# Mutating a nanobody against a Burkholderiaceae NUDIX hydrolase

This site on a NUDIX hydrolase from Burkholderiaceae sets a largely nonpolar helix face beside a β-strand and an acidic loop. The chemical problem is to cover such a mixed surface while giving partners to the polar groups that lose their water. The binder is a nanobody of 125 residues.

Target sequence: MRERATVLLVRRQSVLLVRERGGPWLLPGTTVEYDELTIVAAIRALHEDTGVAASAVAFLFEQVSAHHLHHVFRIAIPDDVHPRPSAGGRLHELLWVDASQLAQVSATPGTRAILHRAMGGVHESSRSSWNHDAAGPGAAAGIGRRWR

Starting nanobody: QVQLQESGGGLVQPGGSLRLSCAASGFTISTAIMGWFRQAPGKEREFVAASSWGGGSTNYADSVKGRFTISTDNAKNTVYLQMNSLNSGDTAVYYCAAIRSIGGSGLTETYYVYWGQGTQVTVSS

Predicted complex (target, then binder):
């Protein structure tokens, strides 16, 4: 099973989604390289997809999809930094989506599952929009433990 | 205050060598993942090398394996990047990074990423 570092970037109750032209929306992410720590892969994924350097990172949980094990991280960036499609990448579009709008977005099944879990299954009101402290099985595996 | 100060950049000929240093203050490098990233003009910042918990585990980008070595001097609280067999593709600003926890909530520990100011490496004949 291939491993992916998958990034949940949340700012002001919106989540960042990315896509190739004509494709479905998905969370930013990249394949975890051999011998790479998953947290390093998450930071790299943000750089490669959006050109933005991370400032804070939290591991949330692991999520299995059809062909991937997702290592899901919440990544924060400075308020004055604005993600953009990276030059030369395959991603053409970025979208900030409010939690109340997520049901209307054509997202990949894996992204939809991750967002549902991170939001606690509630997306209509701001009081339960995002569970920043949510942890699934394996969330106690801090940065010092191998995630492979 | 966490501070990272890179040094050792400069102009070097192809095939040459250079050693970058990153002096850390405000924390002990053995409690963090220390890394090097680089950014060439017009390109995204890319991972180069990382060393965790004072040298316990290291990894490298494929493009630098066998040519670059990350190391630490815990007594000096300093991380190094030895760069050998340099080529024009290594021209970039090199950034030191520290990934560390300063404590968190009870469920999920937050790691902060601190960046240095960068040091320029230019490989040209």
């Amino acid at each position: 099973m291939r491993e992916r570092a998958t990034v949940l970037l949340v700012r002001r109750q919106s989540v960042l989604l990315v896509r190739e032209r004509g494709g479905p929306w998905l969370l930013p992410g990249t394949t975890v390289e051999y011998d790479e720590l998953t947290i390093v892969a998450a930071i790299r994924a943000l750089h490669e997809d959006t050109g933005v350097a991370a400032s804070a990172v939290a591991f949330l949980f692991e999520q299995v999809s059809a062909h991937h094990l997702h290592h899901v991280f919440r990544i924060a960036i400075p308020d004055d930094v604005h993600p953009r499609p990276s030059a030369g990448g395959r991603l053409h579009e970025l979208l900030w989506v409010d939690a109340s709008q997520l049901a209307q977005v054509s997202a990949t099944p894996g992204t939809r599952a991750i967002l549902h879990r991170a939001m606690g299954g509630v997306h209509e009101s701001s009081r339960s929009s995002w569970n920043h402290d949510a942890a699934g099985p394996g969330a106690a595996a801090g940065i010092g433990r191998r995630w492979r | 205050q966490v501070q990272l100060q890179e040094s050792g950049g400069g102009l070097v000929q192809p095939g040459g060598s250079l050693r970058l240093s990153c002096a850390a203050s405000g924390f002990t490098i053995s409690t963090a993942i220390m890394g090097w990233f680089r950014q060439a003009p017009g390109k995204e910042r890319e991972f180069v090398a990382a060393s965790s918990w004072g040298g316990g585990s290291t990894n490298y980008a494929d493009s630098v394996k066998g040519r670059f070595t990350i190391s630490t001097d815990n007594a000096k609280n300093t991380v190094y990047l030895q760069m050998n067999s340099l080529n024009s593709g290594d021209t970039a600003v090199y950034y030191c990074a520290a990934i560390r926890s300063i404590g968190g909530s009870g469920l999920t520990e937050t790691y902060y990423v601190y960046w240095g100011q960068g040091t320029q490496v230019t490989v040209s004949s």

All structures and binding effects here are computational predictions, and none comes from an experiment. Residues are numbered sequentially along each chain, not by an antibody scheme.

Every mutation is in the nanobody. Each mutant is compared with the reference, the best design so far, which at first is the starting sequence.

## Asn59 to Leu

What does a nonpolar side chain do at this CDR2 position? The mutant ranks worse and is set aside. Asn59 rests against target Asp35, whereas the leucine mutant cannot be placed reliably on the target. A polar amide probably suits this acidic loop better than a hydrocarbon does.

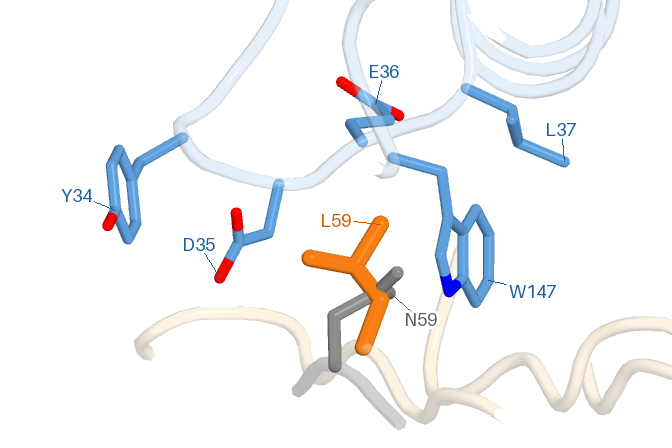
Asn59 to Leu near target Asp35, Glu36 and Leu37, with the old side chain gray, the new one orange and target residues blue. Throughout, dashed lines are the polar contacts of just the one model drawn; a bond that most other predictions lack is treated as absent in the text.

## Ile99 to Ser

How does a small polar residue fare here in CDR3? It is predicted to destabilize the complex. Ile99 lies against Ile43 on the target helix, and with serine the binding mode becomes uncertain. Serine likely offers too little nonpolar surface to cover that residue.

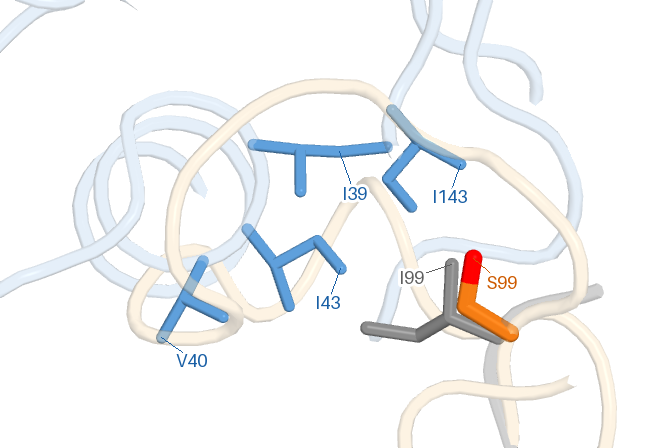
Ile99 to Ser beside target Ile39, Val40 and Ile43.

## Val113 to His

What follows from putting an imidazole ring late in CDR3? The mutant ranks far worse. Val113 contacts target Ile43, Ala54 and Ser55, and its backbone hydrogen-bonds to that of Ser55. Histidine yields no trustworthy model of the complex, perhaps because it is too large and polar for this spot.

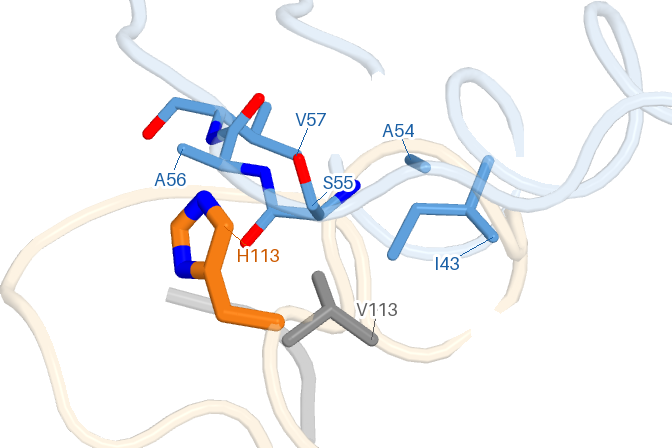
Val113 to His among target Ile43, Ala54 and Ser55.

## Ile33 to Gly

What happens when this CDR1 side chain is removed? The mutation is predicted to destabilize the complex greatly. Ile33 meets target Leu37, and the glycine mutant has no well-defined position on the target. Lost hydrophobic contact is a plausible cause, as is a more flexible backbone.

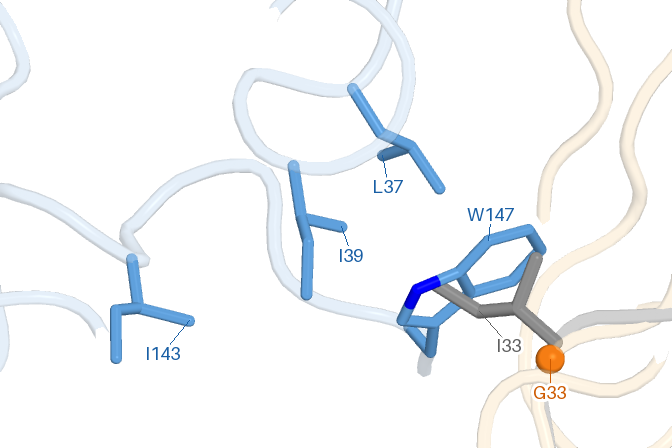
Ile33 to Gly near target Leu37 and Ile39.

## Tyr111 to Phe

Does the hydroxyl of this CDR3 tyrosine matter? The mutant ranks about the same, so the reference keeps tyrosine. Both rings lie against target Ile39 and Ile143, and both residues form a backbone hydrogen bond with Val57. The hydroxyl appears to add little.

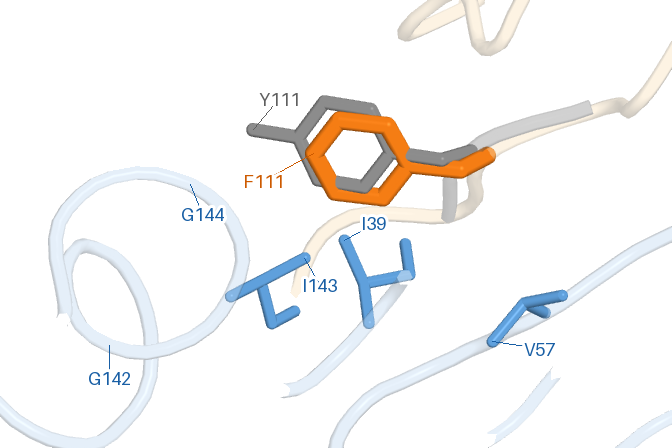
Tyr111 to Phe beside target Ile39, Val57 and Ile143.

## Ile99 to Trp

How does a large aromatic residue compare with isoleucine? It ranks worse. The isoleucine contact with target Ile43 gives way to an uncertain binding mode. Since serine also falls short, this position seems to need a particular size and shape as well as nonpolar character.

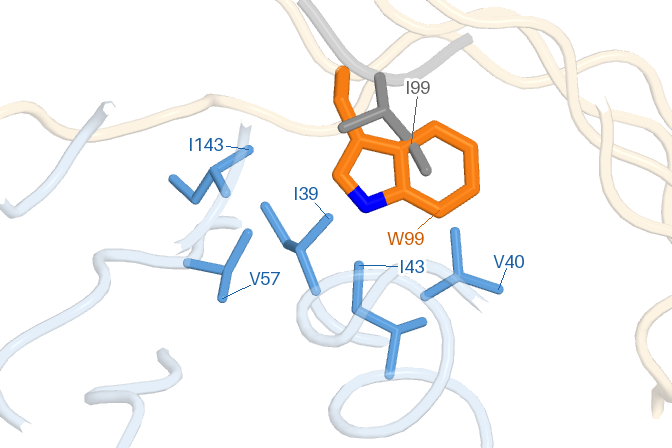
Ile99 to Trp near target Ile39, Val40, Ile43 and Val57.

## Thr58 to Ile, Ser101 to Arg, Thr110 to Tyr and Tyr112 to Asp

What comes of one CDR2 mutation combined with three in CDR3? Together they are predicted to stabilize the complex greatly, and this mutant becomes the reference.

Binder positions 58 and 101 make no lasting target contact before or after. Thr110 only grazes the target strand, while Tyr110 lies against Ala58 and Trp130. Tyr112 rests on target Ala56, whereas Asp112 merely brushes Ser55 and Ala56.

The nanobody also shifts. Its Glu109 gains a backbone hydrogen bond with target Phe59, its Arg45 gains a backbone hydrogen bond to target His47, and its Trp115 reaches target Ile43. Longer pairing with the strand and fuller coverage of the helix could explain the gain, but no single mutation can be credited.

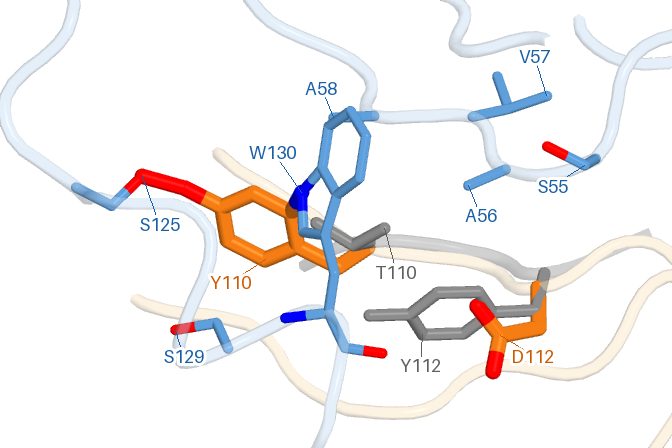
Thr110 to Tyr and Tyr112 to Asp near target Ser55, Ala56, Ala58 and Trp130.

## Ile99 to Arg

What does a positive charge do at position 99? The mutant ranks far worse. In the current reference, Ile99 touches both Ile39 and Ile43 of the target, and arginine leaves the docking unresolved. Its long, charged side chain is presumably a poor match for these hydrocarbons.

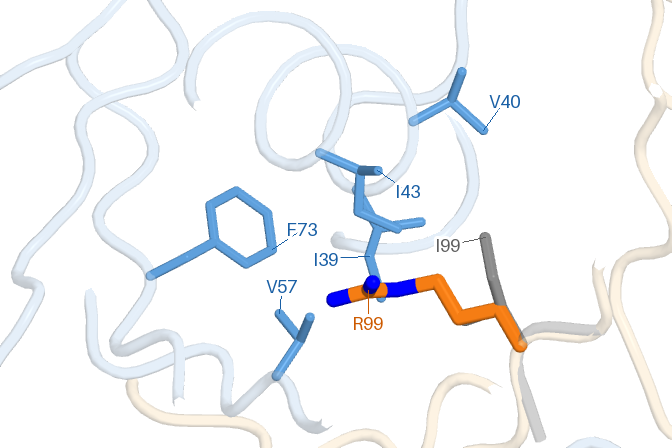
Ile99 to Arg near target Ile39, Val40 and Ile43.

## Val113 to Asp

How does a short acidic residue compare with valine? A large destabilization of the complex is predicted. Valine contacts target Ile43, Ala54 and Ser55, while aspartate gives no dependable arrangement. It is close to valine in size, so the likely cost is stripping water from a carboxylate beside Ile43.

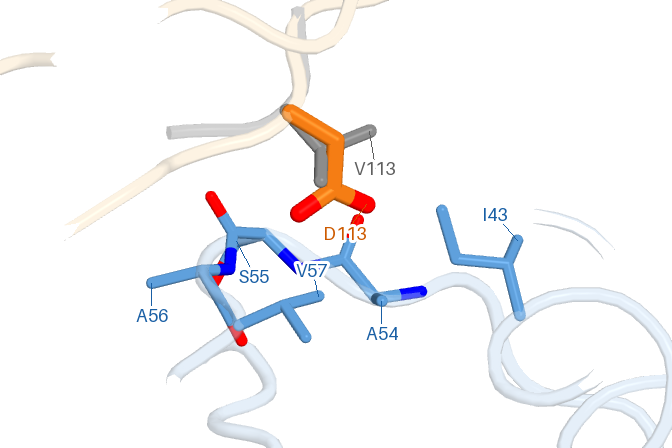
Val113 to Asp among target Ile43, Ala54 and Ser55.

## Glu109 to Ser

Does the charge at this CDR3 position count? The ranking is essentially unchanged, and glutamate stays. Serine keeps the backbone hydrogen bond with target Phe59, which suggests that the main chain does the work here. Elsewhere, binder Glu44 loses a hydrogen bond to the backbone of target Ala87, at no evident cost.

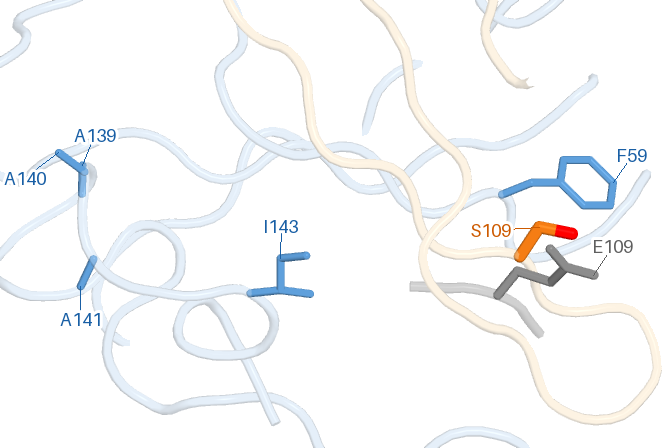
Glu109 to Ser near target Phe59 and Ala140.

## Ile99 to Ser in the current reference

How does serine fare on this altered background? It ranks far worse. The contacts of Ile99 with target Ile39 and Ile43 again give way to an unreliable model. The penalty is larger than before, possibly because the isoleucine now covers more of the helix.

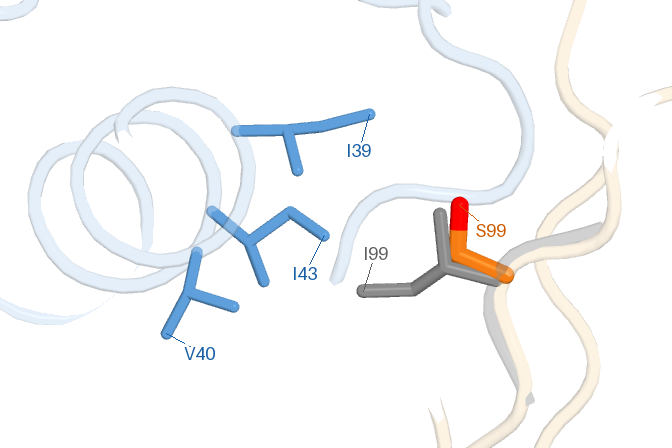
Ile99 to Ser alongside target Ile39, Val40 and Ile43.

## Gly56 to Phe

What is the effect of adding a ring to CDR2? It is predicted to destabilize the complex substantially. Neither residue keeps a contact with the target, yet the nanobody shifts, and its framework residues Phe37 and Trp115 both lose target His47. The effect looks indirect: glycine may permit a loop shape that phenylalanine resists.

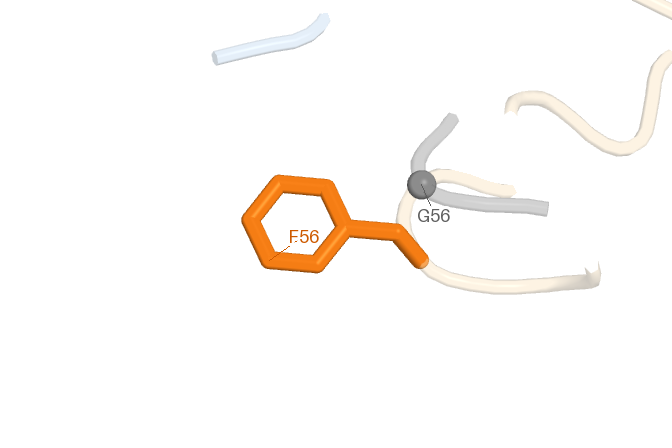
Gly56 to Phe, with no target residue close enough to be drawn.

## Ser57 to Arg

What does a long, basic side chain do one position further along CDR2? The mutant ranks better and becomes the reference. Ser57 scarcely reaches target Leu37, but Arg57 lies against it and forms a salt bridge with Asp35. Arginine seems suited to this loop, offering a hydrocarbon stem to the leucine and a positive tip to the acid. As the nanobody shifts, its Tyr110 also meets target Ile143 and its Asp112 forms a salt bridge with target Arg146.

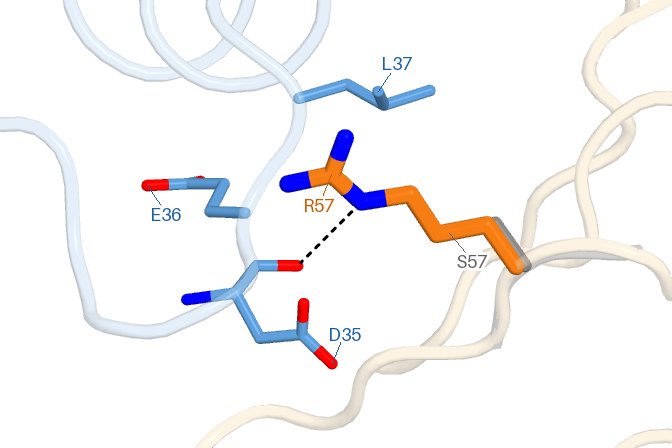
Ser57 to Arg beside target Asp35, Glu36 and Leu37.

## Asn59 to Leu, Ile102 to Glu, Ser105 to Arg and Tyr111 to Lys

How does leucine in CDR2 combine with three new charges in CDR3? This mutant ranks far worse.

Leu59 contacts target Glu36, where Asn59 contacts Asp35. Glu102 loses the faint contact of Ile102 with target Arg146, and position 105 stays clear of the target. Lys111 keeps the backbone hydrogen bond with target Val57 but lacks the ring's packing against Ile39 and Val57.

In the shifted complex, binder Tyr110 trades target Ile143 for Ala56, Val57 and a hydrogen bond to Arg74. Binder Phe37 leaves target Ile43, and Glu109 loses its backbone bond with target Phe59. Leu59 already ranks worse alone and the missing ring may add to that, but the contributions cannot be separated.

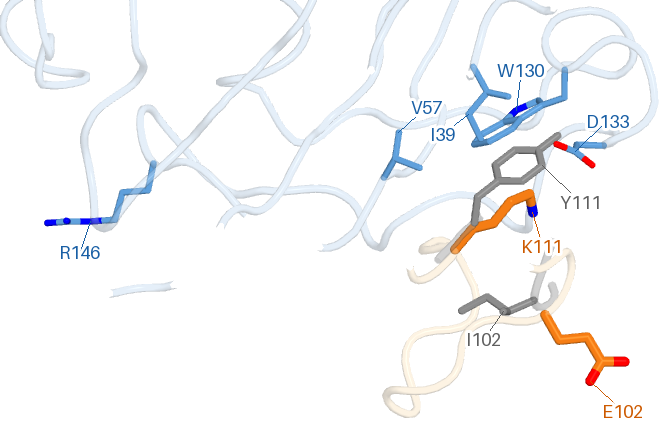
Tyr111 to Lys and Ile102 to Glu near target Ile39, Val57 and Arg146.

## Leu107 to Gly

What happens when this CDR3 side chain is removed? The mutation is predicted to stabilize the complex, and it is carried forward. Both residues only skim target Phe59 and Leu60. The nanobody shifts and its Asp112 loses the salt bridge with target Arg146, so the contacts do not explain the gain. Glycine may let the loop turn more easily.

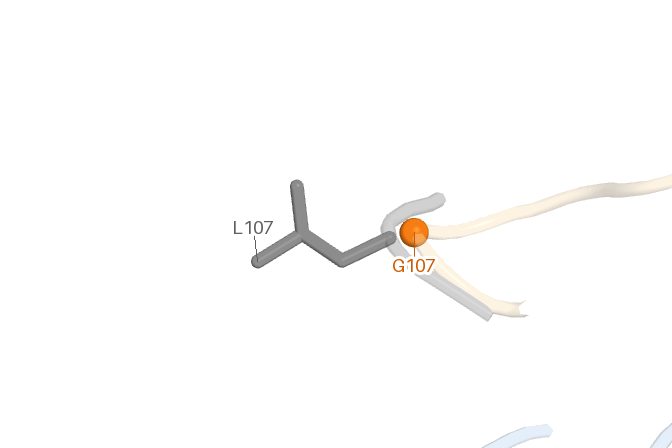
Leu107 to Gly, with no target residue near enough to be shown.

## Val113 to Leu

How does one extra carbon affect position 113? The mutant ranks worse. Leucine keeps valine's contacts with target Ile43 and Ser55, including the backbone hydrogen bond, and adds Ala54 and Val57. Binder Glu44 also reaches target Gly51, but binder Trp115 loses Ile43. Leucine may crowd the tryptophan, and β-branched valine generally favors an extended backbone more strongly.

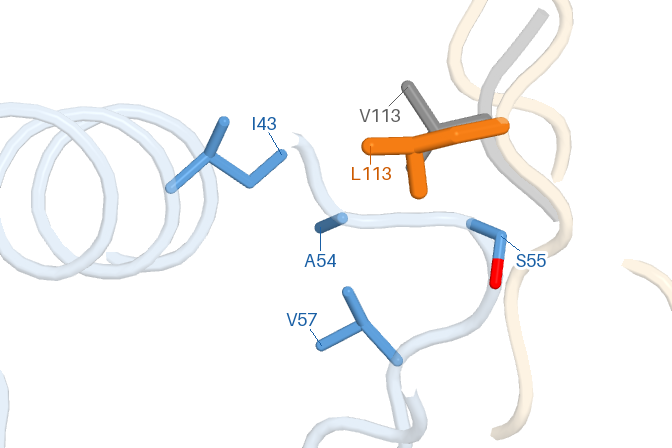
Val113 to Leu among target Ile43, Ala54, Ser55 and Val57.

## Ala50 to Arg, Gly107 to Leu, Tyr110 to Asn and Asp112 to Glu

What results from arginine in CDR2 together with these three CDR3 mutations? They are predicted to destabilize the complex severely, and the reference stands. In the reference, Tyr110 rests on target Ala58, while Ala50 lightly touches Val40, Gly107 skims Phe59 and Leu60, and Asp112 brushes Ser55 and Ala56. The mutant cannot be docked with confidence. Restoring Leu107 undoes a favorable mutation, and a charge near Val40 or the lost ring could also hurt, but their shares are unknown.

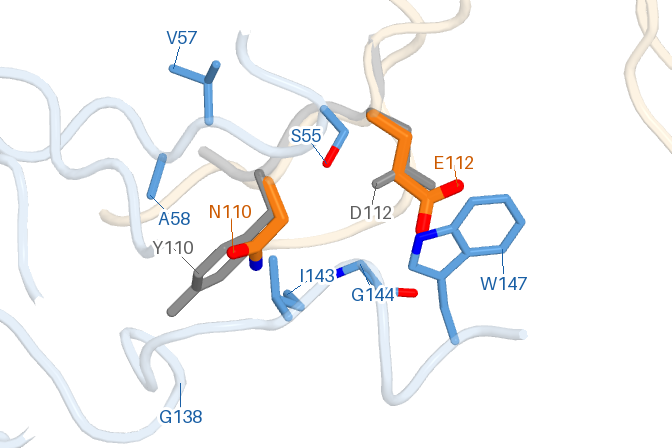
Tyr110 to Asn and Asp112 to Glu near target Ser55, Val57 and Ala58.

## What this target wants from a binder

The best design overall carries Ser57 to Arg, Thr58 to Ile, Ser101 to Arg, Leu107 to Gly, Thr110 to Tyr and Tyr112 to Asp. It ranks far better than the start, and its interface is predicted with confidence.

Its sequence is: QVQLQESGGGLVQPGGSLRLSCAASGFTISTAIMGWFRQAPGKEREFVAASSWGGGRINYADSVKGRFTISTDNAKNTVYLQMNSLNSGDTAVYYCAAIRRIGGSGGTEYYDVYWGQGTQVTVSS

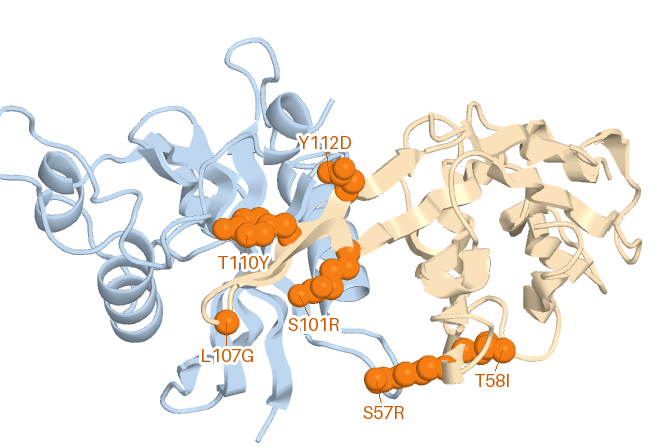
The whole final complex, with the target pale blue, the binder pale orange and side chains that differ from the start as orange spheres.

The predictions favor nonpolar side chains of fitting size against the target helix: Ile99 on Ile39 and Ile43, Val113 on Ile43, and an aromatic ring at binder position 111 on Ile39. The framework residues Phe37, Arg45, Phe47 and Trp115, never mutated here, cover more of the helix from Val40 to His47.

Along the target strand, they favor backbone pairing of binder positions 109, 111 and 113 with Phe59, Val57 and Ser55. Position 109 accepts glutamate or serine. Tyr110 covers target Ala58, though its own contribution is not isolated.

At the acidic loop, they favor binder Ile33 against Leu37, with polar Asn59 and basic Arg57 beside Asp35. In the best design, Arg57 lies on Leu37 and hydrogen-bonds to the backbone of Asp35. Glycine is preferred at binder positions 56 and 107, probably for loop shape.

The predictions argue against polar, charged or larger residues at binder positions 99 and 113, and against glycine at 33, leucine at 59 and phenylalanine at 56.